# Binding a strand edge and a helix on a Sporosarcina FLZ-type protein

This site asks a binder to handle different kinds of surface at once. A short strand and its adjoining loop offer backbone hydrogen bonds among aromatic and charged side chains, while a neighboring helix mixes small nonpolar residues with polar ones. The target is an FLZ-type domain-containing protein from Sporosarcina, and the design is a 63-residue minibinder.

Target sequence: MNFKSASIQVVDRNGTIVIQDGILIESDKVCAIYDINEGFFKFECATRLELNTVLTAHHLRMKDLEEEERLCSECGVPMQEGFYFESDAKQYCSEKCLMQVITWEDYLSMHDNGNGDAYWTDWYDC

Starting binder: PLYIDPDNYSVELPGPIERTYIEIEDGLRYRVREYDTTAEVYDKKGNLVEETPIKYREIRLLN

This is the structural model for those sequences.
């Protein structure tokens, strides 16, 4: 049996932090949130589904701090891969969104056959 | 197992049975609060779409 853990925050429906420094602990027998600052398990459930159900009933959500949500700089949708610009940390989910801010020719110049500061990535190395 | 999407469903935990007791493990004292209820899941229209038994605990080291 293996345990997985992740640093998380718990927020209410308004985004107000309820648990600042939390640890999500998961196995095939338990799914629990440990509150580091209070020193106790706030919610210990048998499964992730049950934990999510309890959180939803309390109007709470988890934010996973190990995975940063990447939002497109133009349209705001979450993305798993996209165009990334090292110079200003801007990112775009598609060519459609990219070409709202520069031409494709300008992008290719910045990309410089993979040697430049702009490229497509899935952030695997991060 | 599917997560309940809070944007499309709401959950009620009506009349939970709450039990508080002390457990001793390896010489350490723990306060356990145990909740035993049925989760009622409602859609956006207010229809009850699921009822599921649910238990969860809060556990604090007392030492």
């Amino acid at each position: 049996m293996n345990f997985k853990s992740a640093s998380i925050q718990v927020v209410d429906r308004n985004g107000t932090i309820v648990i600042q420094d939390g640890i999500l602990i998961e196995s095939d027998k338990v799914c629990a949130i440990y509150d580091i600052n209070e020193g106790f398990f706030k919610f210990e459930c048998a499964t992730r589904l049950e934990l999510n159900t309890v959180l939803t009933a309390h109007h709470l959500r988890m934010k996973d701090l190990e995975e940063e949500e990447r939002l497109c700089s133009e349209c705001g949708v979450p993305m798993q891969e996209g165009f990334y610009f090292e110079s200003d940390a801007k990112q775009y989910c598609s060519e459609k969104c990219l070409m709202q801010v520069i031409t494709w020719e300008d992008y290719l110049s910045m990309h410089d056959n993979g040697n430049g500061d702009a490229y497509w990535t899935d952030w695997y190395d991060c | 197992p599917l997560y309940i999407d809070p944007d499309n469903y709401s959950v009620e935990l009506p009349g939970p049975i709450e039990r508080t007791y002390i457990e001793i493990e390896d010489g350490l004292r723990y306060r356990v609060r145990e909740y035993d209820t049925t989760a009622e899941v409602y859609d956006k229209k207010g229809n009850l779409v699921e009822e599921t038994p649910i238990k969860y605990r809060e556990i604090r080291l007392l030492n």

No experiments stand behind these structures or binding outcomes; all are predictions.

At the start, the binder's N-terminal loop lies along target Leu49, Asn52 and Thr53, and its Asp7 pairs with target Arg61. Its first strand sets Val11 and Leu13 against the target helix, while its fourth runs from that helix to the target strand. Each candidate is compared with the parent, the best design so far, and its edits carry forward only if it improves on that parent.

## The contacting strands and the N-terminal loop

Benchmarked against the parent, the candidate with glutamate in place of Thr38 and leucine in place of Glu58 ranks far lower for predicted binding. Binder Thr38, on the third strand, has no consistent contact with the target, and Glu58 only grazes target Phe41 and Lys42. The candidate cannot be placed reliably on the target, and the effects of its edits cannot be separated.

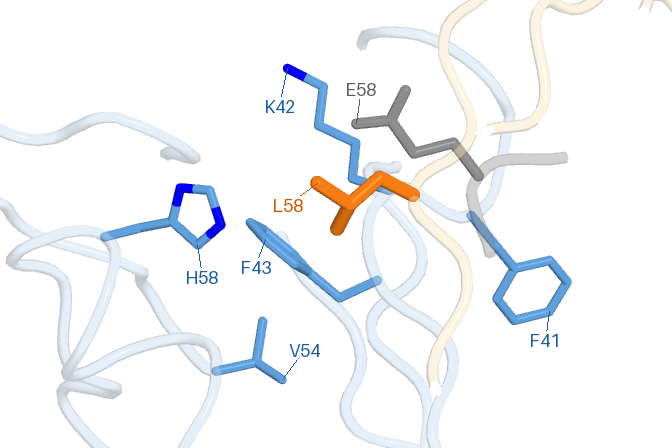
Leucine in place of binder Glu58, with the old side chain gray, the new one orange, and target Phe41, Lys42, Phe43, Val54 and His58 blue. Throughout, dashed lines are the polar contacts of just the one model drawn; a bond that most other predictions lack is treated as absent in the text.

Valine in place of Leu13 is predicted to make a much poorer binder than the parent. The leucine rests against target Ala57, whereas the valine candidate has no dependable bound arrangement. Valine is also nonpolar but is shorter and branches closer to the backbone, so reach and shape probably matter here.

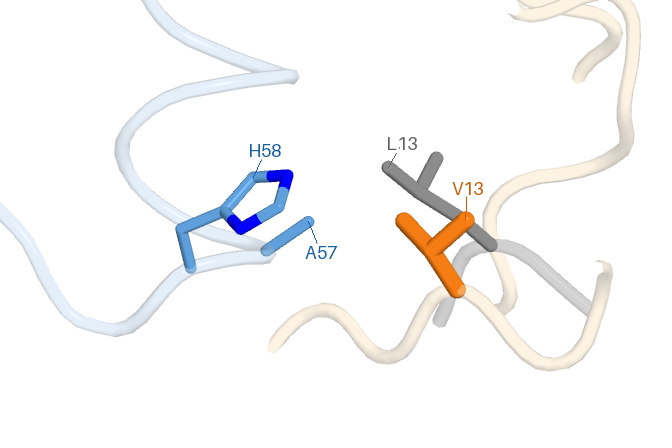
Valine in place of binder Leu13, with target Ala57 and His58.

Swapping in methionine in place of Leu2 is expected to give about an equally good binder, so the parent stays. Either side chain only brushes target Leu49, and the more flexible methionine finds nothing new. Binder Ile4 loses its contact with target Thr53 at no evident cost.

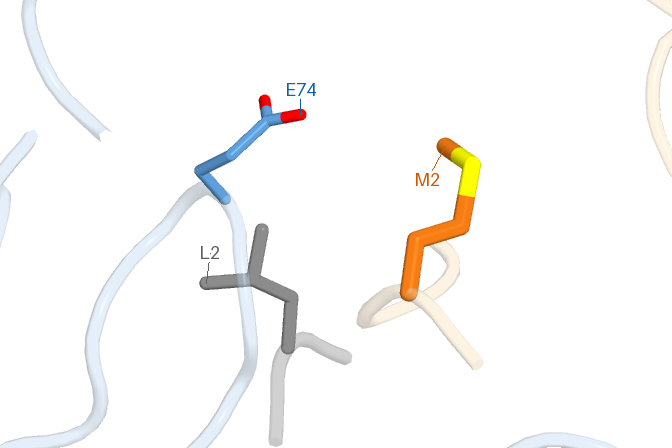
Methionine in place of binder Leu2, with target Glu74 and the old binder laid onto the new pose.

The candidate with glutamine in place of Arg57 ranks below the parent for predicted binding. Arginine lies against target Glu44, forming a salt bridge as well as a backbone hydrogen bond. Glutamine bonds through its backbone to target Phe43 and Glu44, but the packing and charge pairing disappear, as does the bridge from binder Asp7 to target Arg61. Backbone pairing apparently cannot make up for these losses.

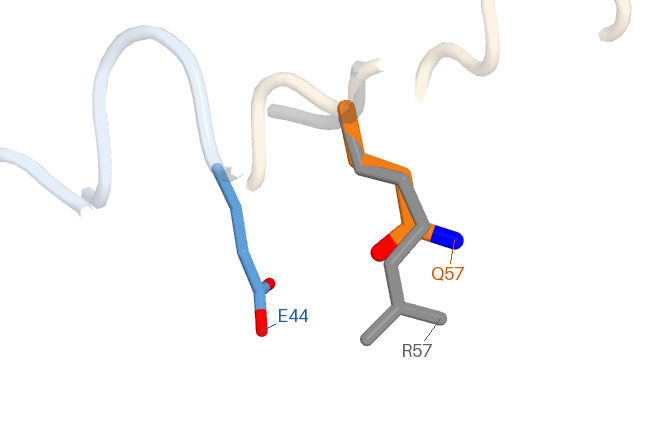
Glutamine in place of binder Arg57, with target Glu44.

Against the parent, asparagine in place of Ile54 is predicted to leave a poorer binder. Isoleucine spans Glu50, Thr53 and Val54 on the target helix, while asparagine keeps only Thr53. The binder's Asp7 salt bridge also goes. A polar amide seems a poor substitute for branched hydrocarbon on this patch.

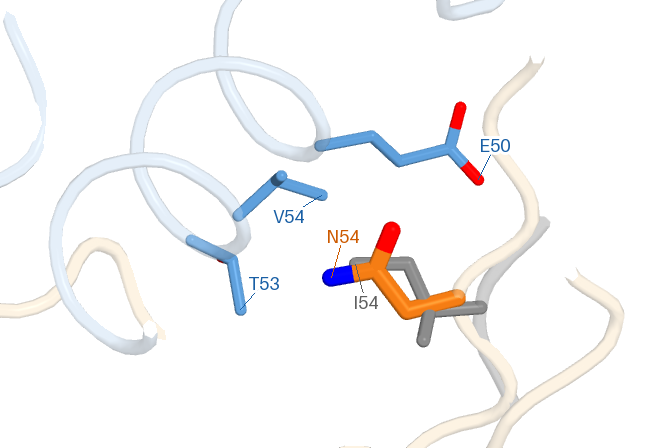
Asparagine in place of binder Ile54, with target Glu50, Thr53 and Val54 and the old binder laid onto the new pose.

Putting histidine in place of Leu13 is expected to give a far weaker binder. The parent's contact with target Ala57 gives way to a complex too uncertain to interpret. Together with the valine result, this suggests that the alanine's methyl group needs a nonpolar partner of about leucine's shape.

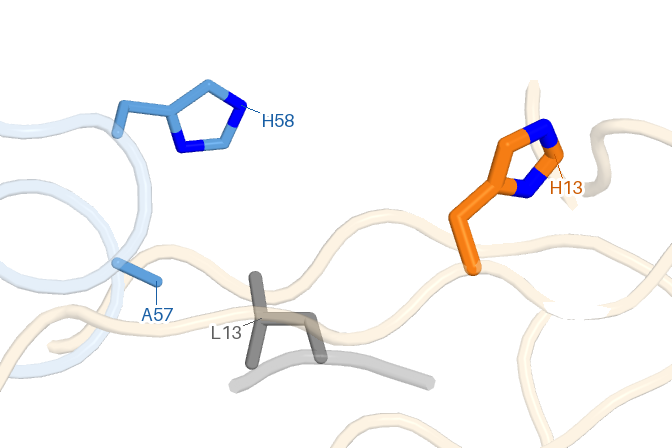
Histidine in place of binder Leu13, overlaid on the parent's pose, with target Ala57 and His58.

With arginine in place of Tyr3 and tyrosine in place of Lys55, the candidate ranks about level with the parent for predicted binding and is not kept. Binder Tyr3 lies against target Asn52, which arginine only skims, and position 55 stays at the fringe of target Glu44 and Cys45. The binder's Asp7 salt bridge is lost here too, suggesting that it is dispensable.

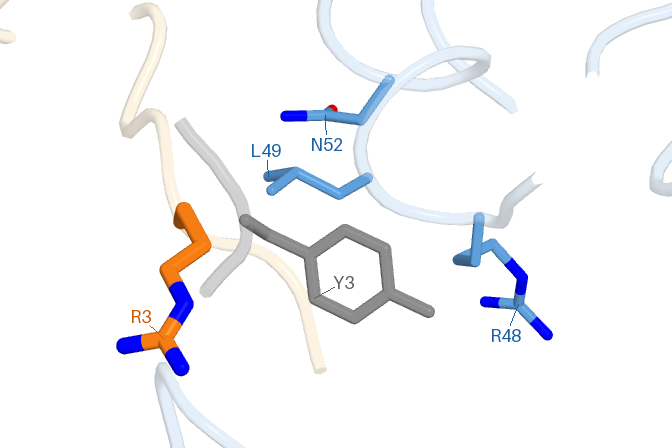
Arginine in place of binder Tyr3, with target Arg48, Leu49 and Asn52.

Glutamine in place of Glu58 is predicted to leave a much poorer binder than the parent. The edit removes a charge while nearly preserving shape, yet no credible complex emerges. The glutamate's slight contacts with target Phe41 and Lys42 do not explain so large a loss, although attraction to the lysine may contribute.

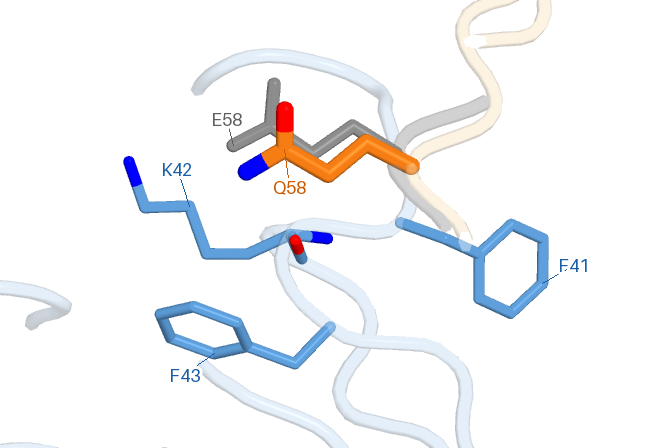
Glutamine in place of binder Glu58, overlaid on the parent's pose, with target Phe41, Lys42 and Phe43.

Introducing histidine in place of Val11 is expected to weaken binding sharply. Valine fits against target Thr56 and Ala57, and with histidine the binder's placement becomes uncertain. A larger, polar ring probably cannot be accommodated so close to the helix.

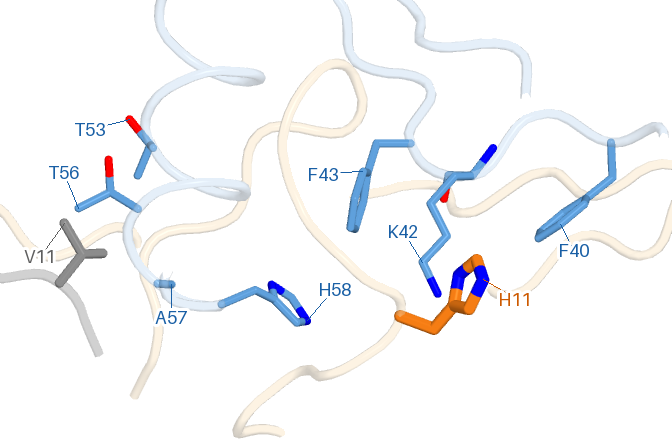
Histidine in place of binder Val11, overlaid on the parent's pose, with target residues including Thr53, Thr56, Ala57 and His58.

## The margins of the interface

Benchmarked against the parent, lysine in place of Leu28 ranks lower for predicted binding. Neither residue engages the target consistently from this third-strand position, although binder Tyr56 gains a contact with target Cys45. The contacts do not explain the decline, which might arise within the binder's own fold.

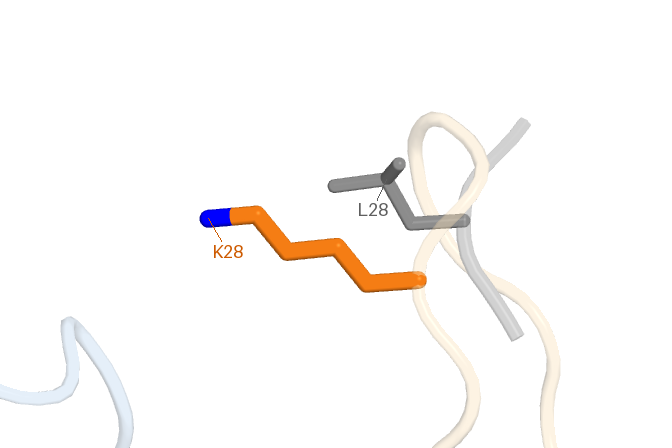
Lysine in place of binder Leu28, with the old binder laid onto the new pose and no target residue close enough to draw.

Lysine in place of Pro53 is predicted to make a better binder, and this candidate becomes the parent. Proline has no lasting contact with the target, while lysine just reaches target Glu50. A positive charge near that carboxylate may help, though no salt bridge appears. Replacing proline also restores a backbone NH, which could steady the fourth strand.

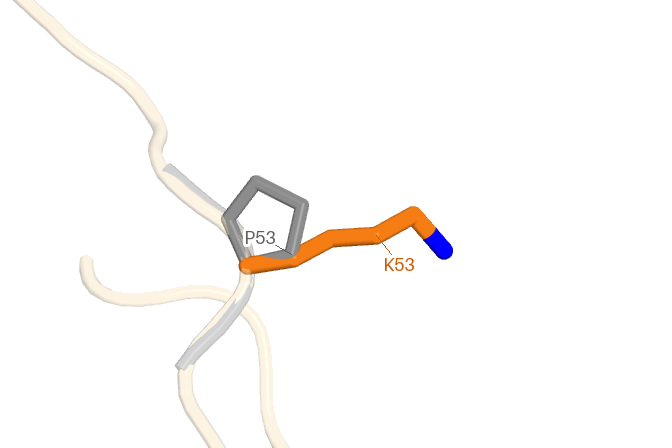
Lysine in place of binder Pro53, with no target residue close enough to draw.

Swapping in phenylalanine in place of both Glu50 and Glu58 is expected to give a far weaker binder than the new parent. Binder Glu50 has no regular target partner, and Glu58 lightly touches target Phe40, Phe41 and Lys42. Trading both acids for aromatic rings leaves no reliable model of the complex, and this comparison cannot assign the loss to either edit.

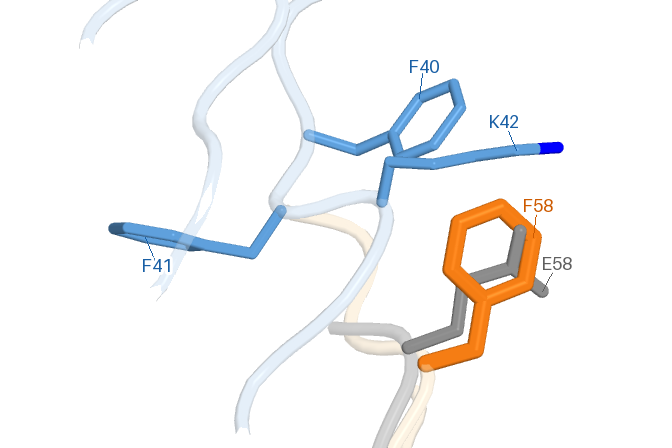
Phenylalanine in place of binder Glu58, overlaid on the parent's pose, with target Phe40, Phe41 and Lys42.

The candidate with phenylalanine in place of Leu2 ranks higher for predicted binding, so Phe2 joins Lys53 in the parent. Like leucine, the ring makes only glancing contact with target Leu49. The contacts leave the gain unexplained, though a larger, stiffer side chain might help position the N-terminal loop.

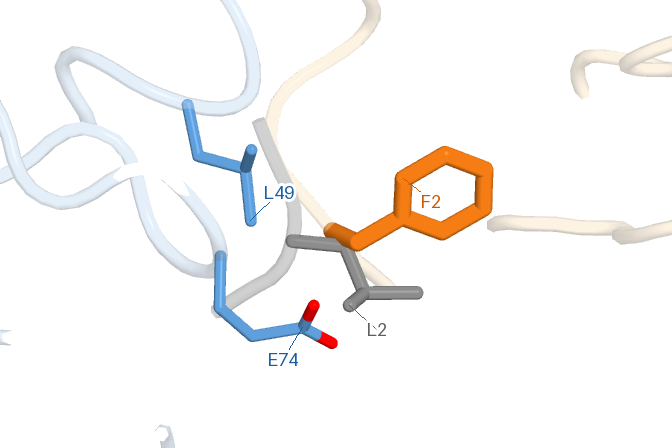
Phenylalanine in place of binder Leu2, with target Leu49 and Glu74 and the old binder laid onto the new pose.

## The target's strand edge

Isoleucine in place of Pro14 together with phenylalanine in place of Glu58 is predicted to make a better binder, and both edits carry forward. Binder position 14 has no consistent target contact before or after. Where Glu58 only grazes target Phe41 and Lys42, Phe58 settles against target Phe40, Lys42 and Phe43, and binder Arg57 gains a backbone hydrogen bond to that Phe43. Binder Pro6 and Asp7 lose their contacts with target Arg61, and binder Ile59 stops packing against target Phe41.

Aromatic rings and a lysine's hydrocarbon stem are plausible partners for phenylalanine, and isoleucine may regularize the first strand. Neither edit can take the credit alone, especially since Phe58 also appears in an earlier candidate with far weaker predicted binding.

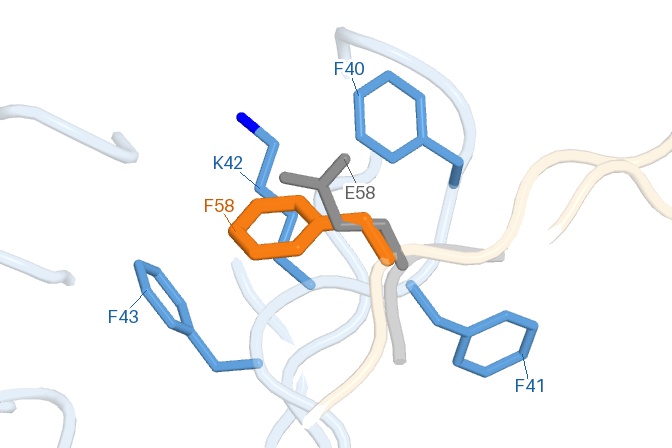
Phenylalanine in place of binder Glu58, with target Phe40, Phe41, Lys42 and Phe43.

## The start of the target helix and the binder's outlying positions

Putting phenylalanine in place of binder Glu50, now alone, is expected to give a weaker binder. Unlike glutamate, the ring rests on target Leu49, as binder Phe2 and Ile4 now also do, and binder Pro6 regains target Arg61. However, binder Tyr3 loses Leu49, and the Ile4 backbone loses its hydrogen bond to target Asn52. The added nonpolar contact seems to cost the loop its preferred seating.

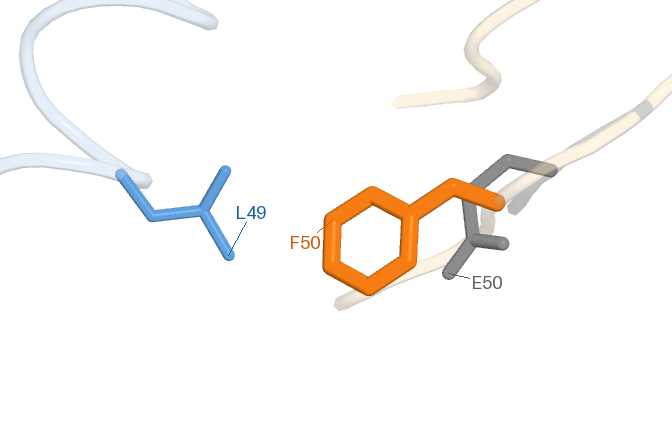
Phenylalanine in place of binder Glu50, with target Leu49.

Compared with the parent, a return to leucine in place of Phe2 ranks lower for predicted binding. Both residues skim target Leu49, and leucine also brushes target Thr53, but the hydrogen bond from binder Ile4 to target Asn52 disappears. This supports an indirect role for the ring in holding the loop.

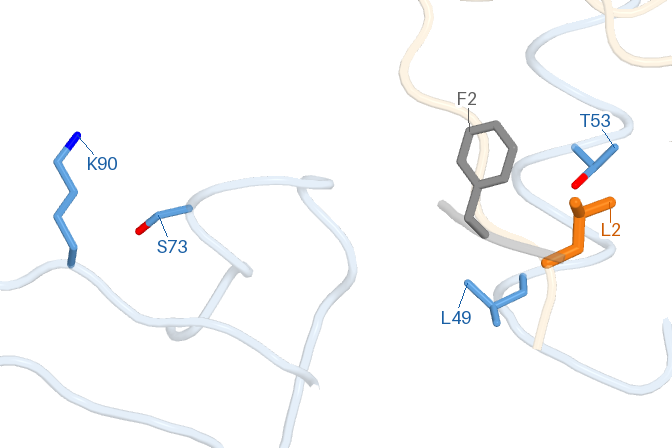
Leucine in place of binder Phe2, with target Leu49, Thr53, Ser73 and Lys90.

Valine in place of Thr37 is predicted to leave a poorer binder than the parent. The edit exchanges a hydroxyl for a methyl on the third strand, where neither residue keeps contact with the target. The interface offers no explanation, though the hydroxyl may be useful within the binder.

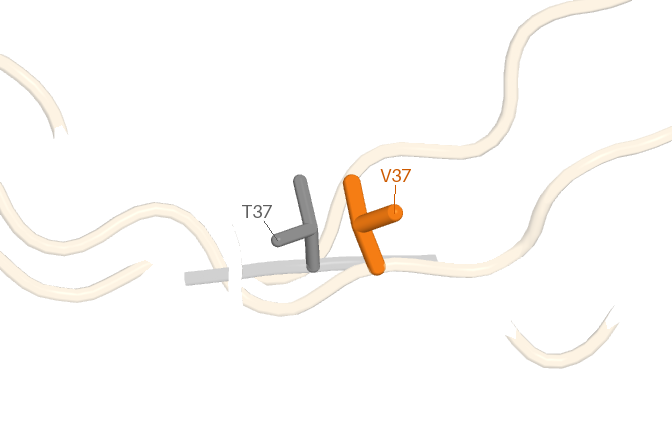
Valine in place of binder Thr37, with no target residue close enough to draw.

Swapping in phenylalanine in place of binder Glu50 and proline in place of Lys53 is expected to weaken binding. The ring gains only a faint contact with target Leu49, and proline, like lysine, just reaches target Glu50. Binder Tyr3 again loses target Leu49, and binder Ile4 its bond to target Asn52. Both losses occur with Phe50 alone, so proline's share is unclear.

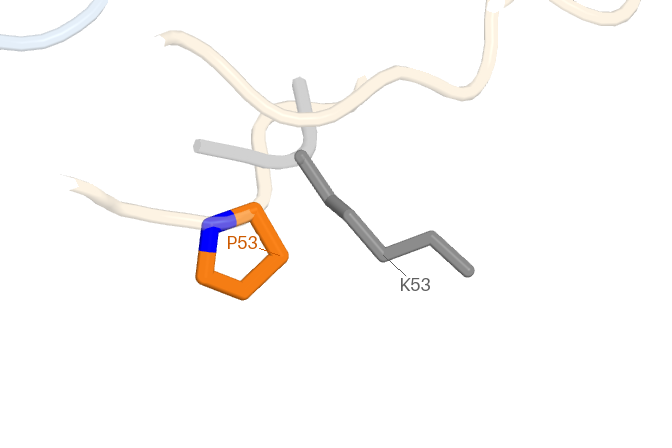
Proline in place of binder Lys53, with no target residue close enough to draw.

## The interface as a whole

The best design carries Phe2, Ile14, Lys53 and Phe58. It ranks far above the starting binder for predicted binding, and its interface is modelled with confidence.

Final binder: PFYIDPDNYSVELIGPIERTYIEIEDGLRYRVREYDTTAEVYDKKGNLVEETKIKYRFIRLLN

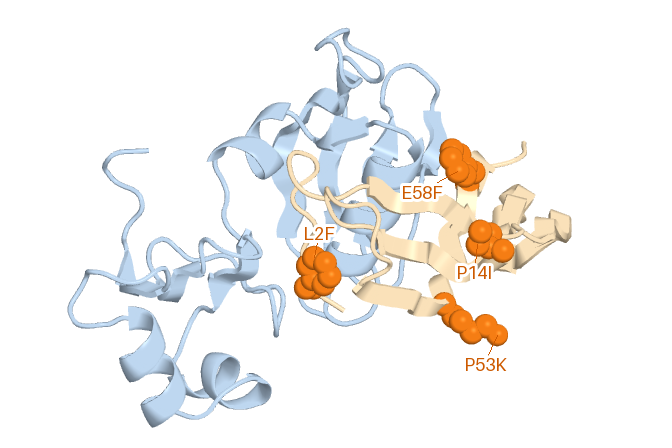
The final complex, with the target pale blue, the binder pale orange and side chains that differ from the start as orange spheres.

Along the target helix, the predictions favor closely fitted aliphatic side chains: binder Val11 against target Thr53, Thr56 and Ala57, binder Leu13 against target Ala57, and binder Ile54 across target Glu50, Thr53 and Val54. Binder Tyr56, never varied, lies against target Phe43, Val54 and His58. At the start of the helix, they favor an aromatic residue at binder position 2 and a loop that keeps the Ile4 backbone bonded to target Asn52.

At the strand edge, they favor backbone pairing through binder positions 57 and 59, with a positive side chain at 57 to meet target Glu44. Binder Phe58 and Arg60 cover target Phe40, but Phe58 is supported only alongside Ile14 in a design already carrying Phe2 and Lys53. Lysine is preferred to proline at binder position 53.

The predictions argue against histidine at binder positions 11 and 13, shortening Leu13, a polar amide at 54, glutamine at 57 or 58, and phenylalanine at 50. They also favor keeping binder Leu28 and Thr37, even though neither has a steady partner on the target.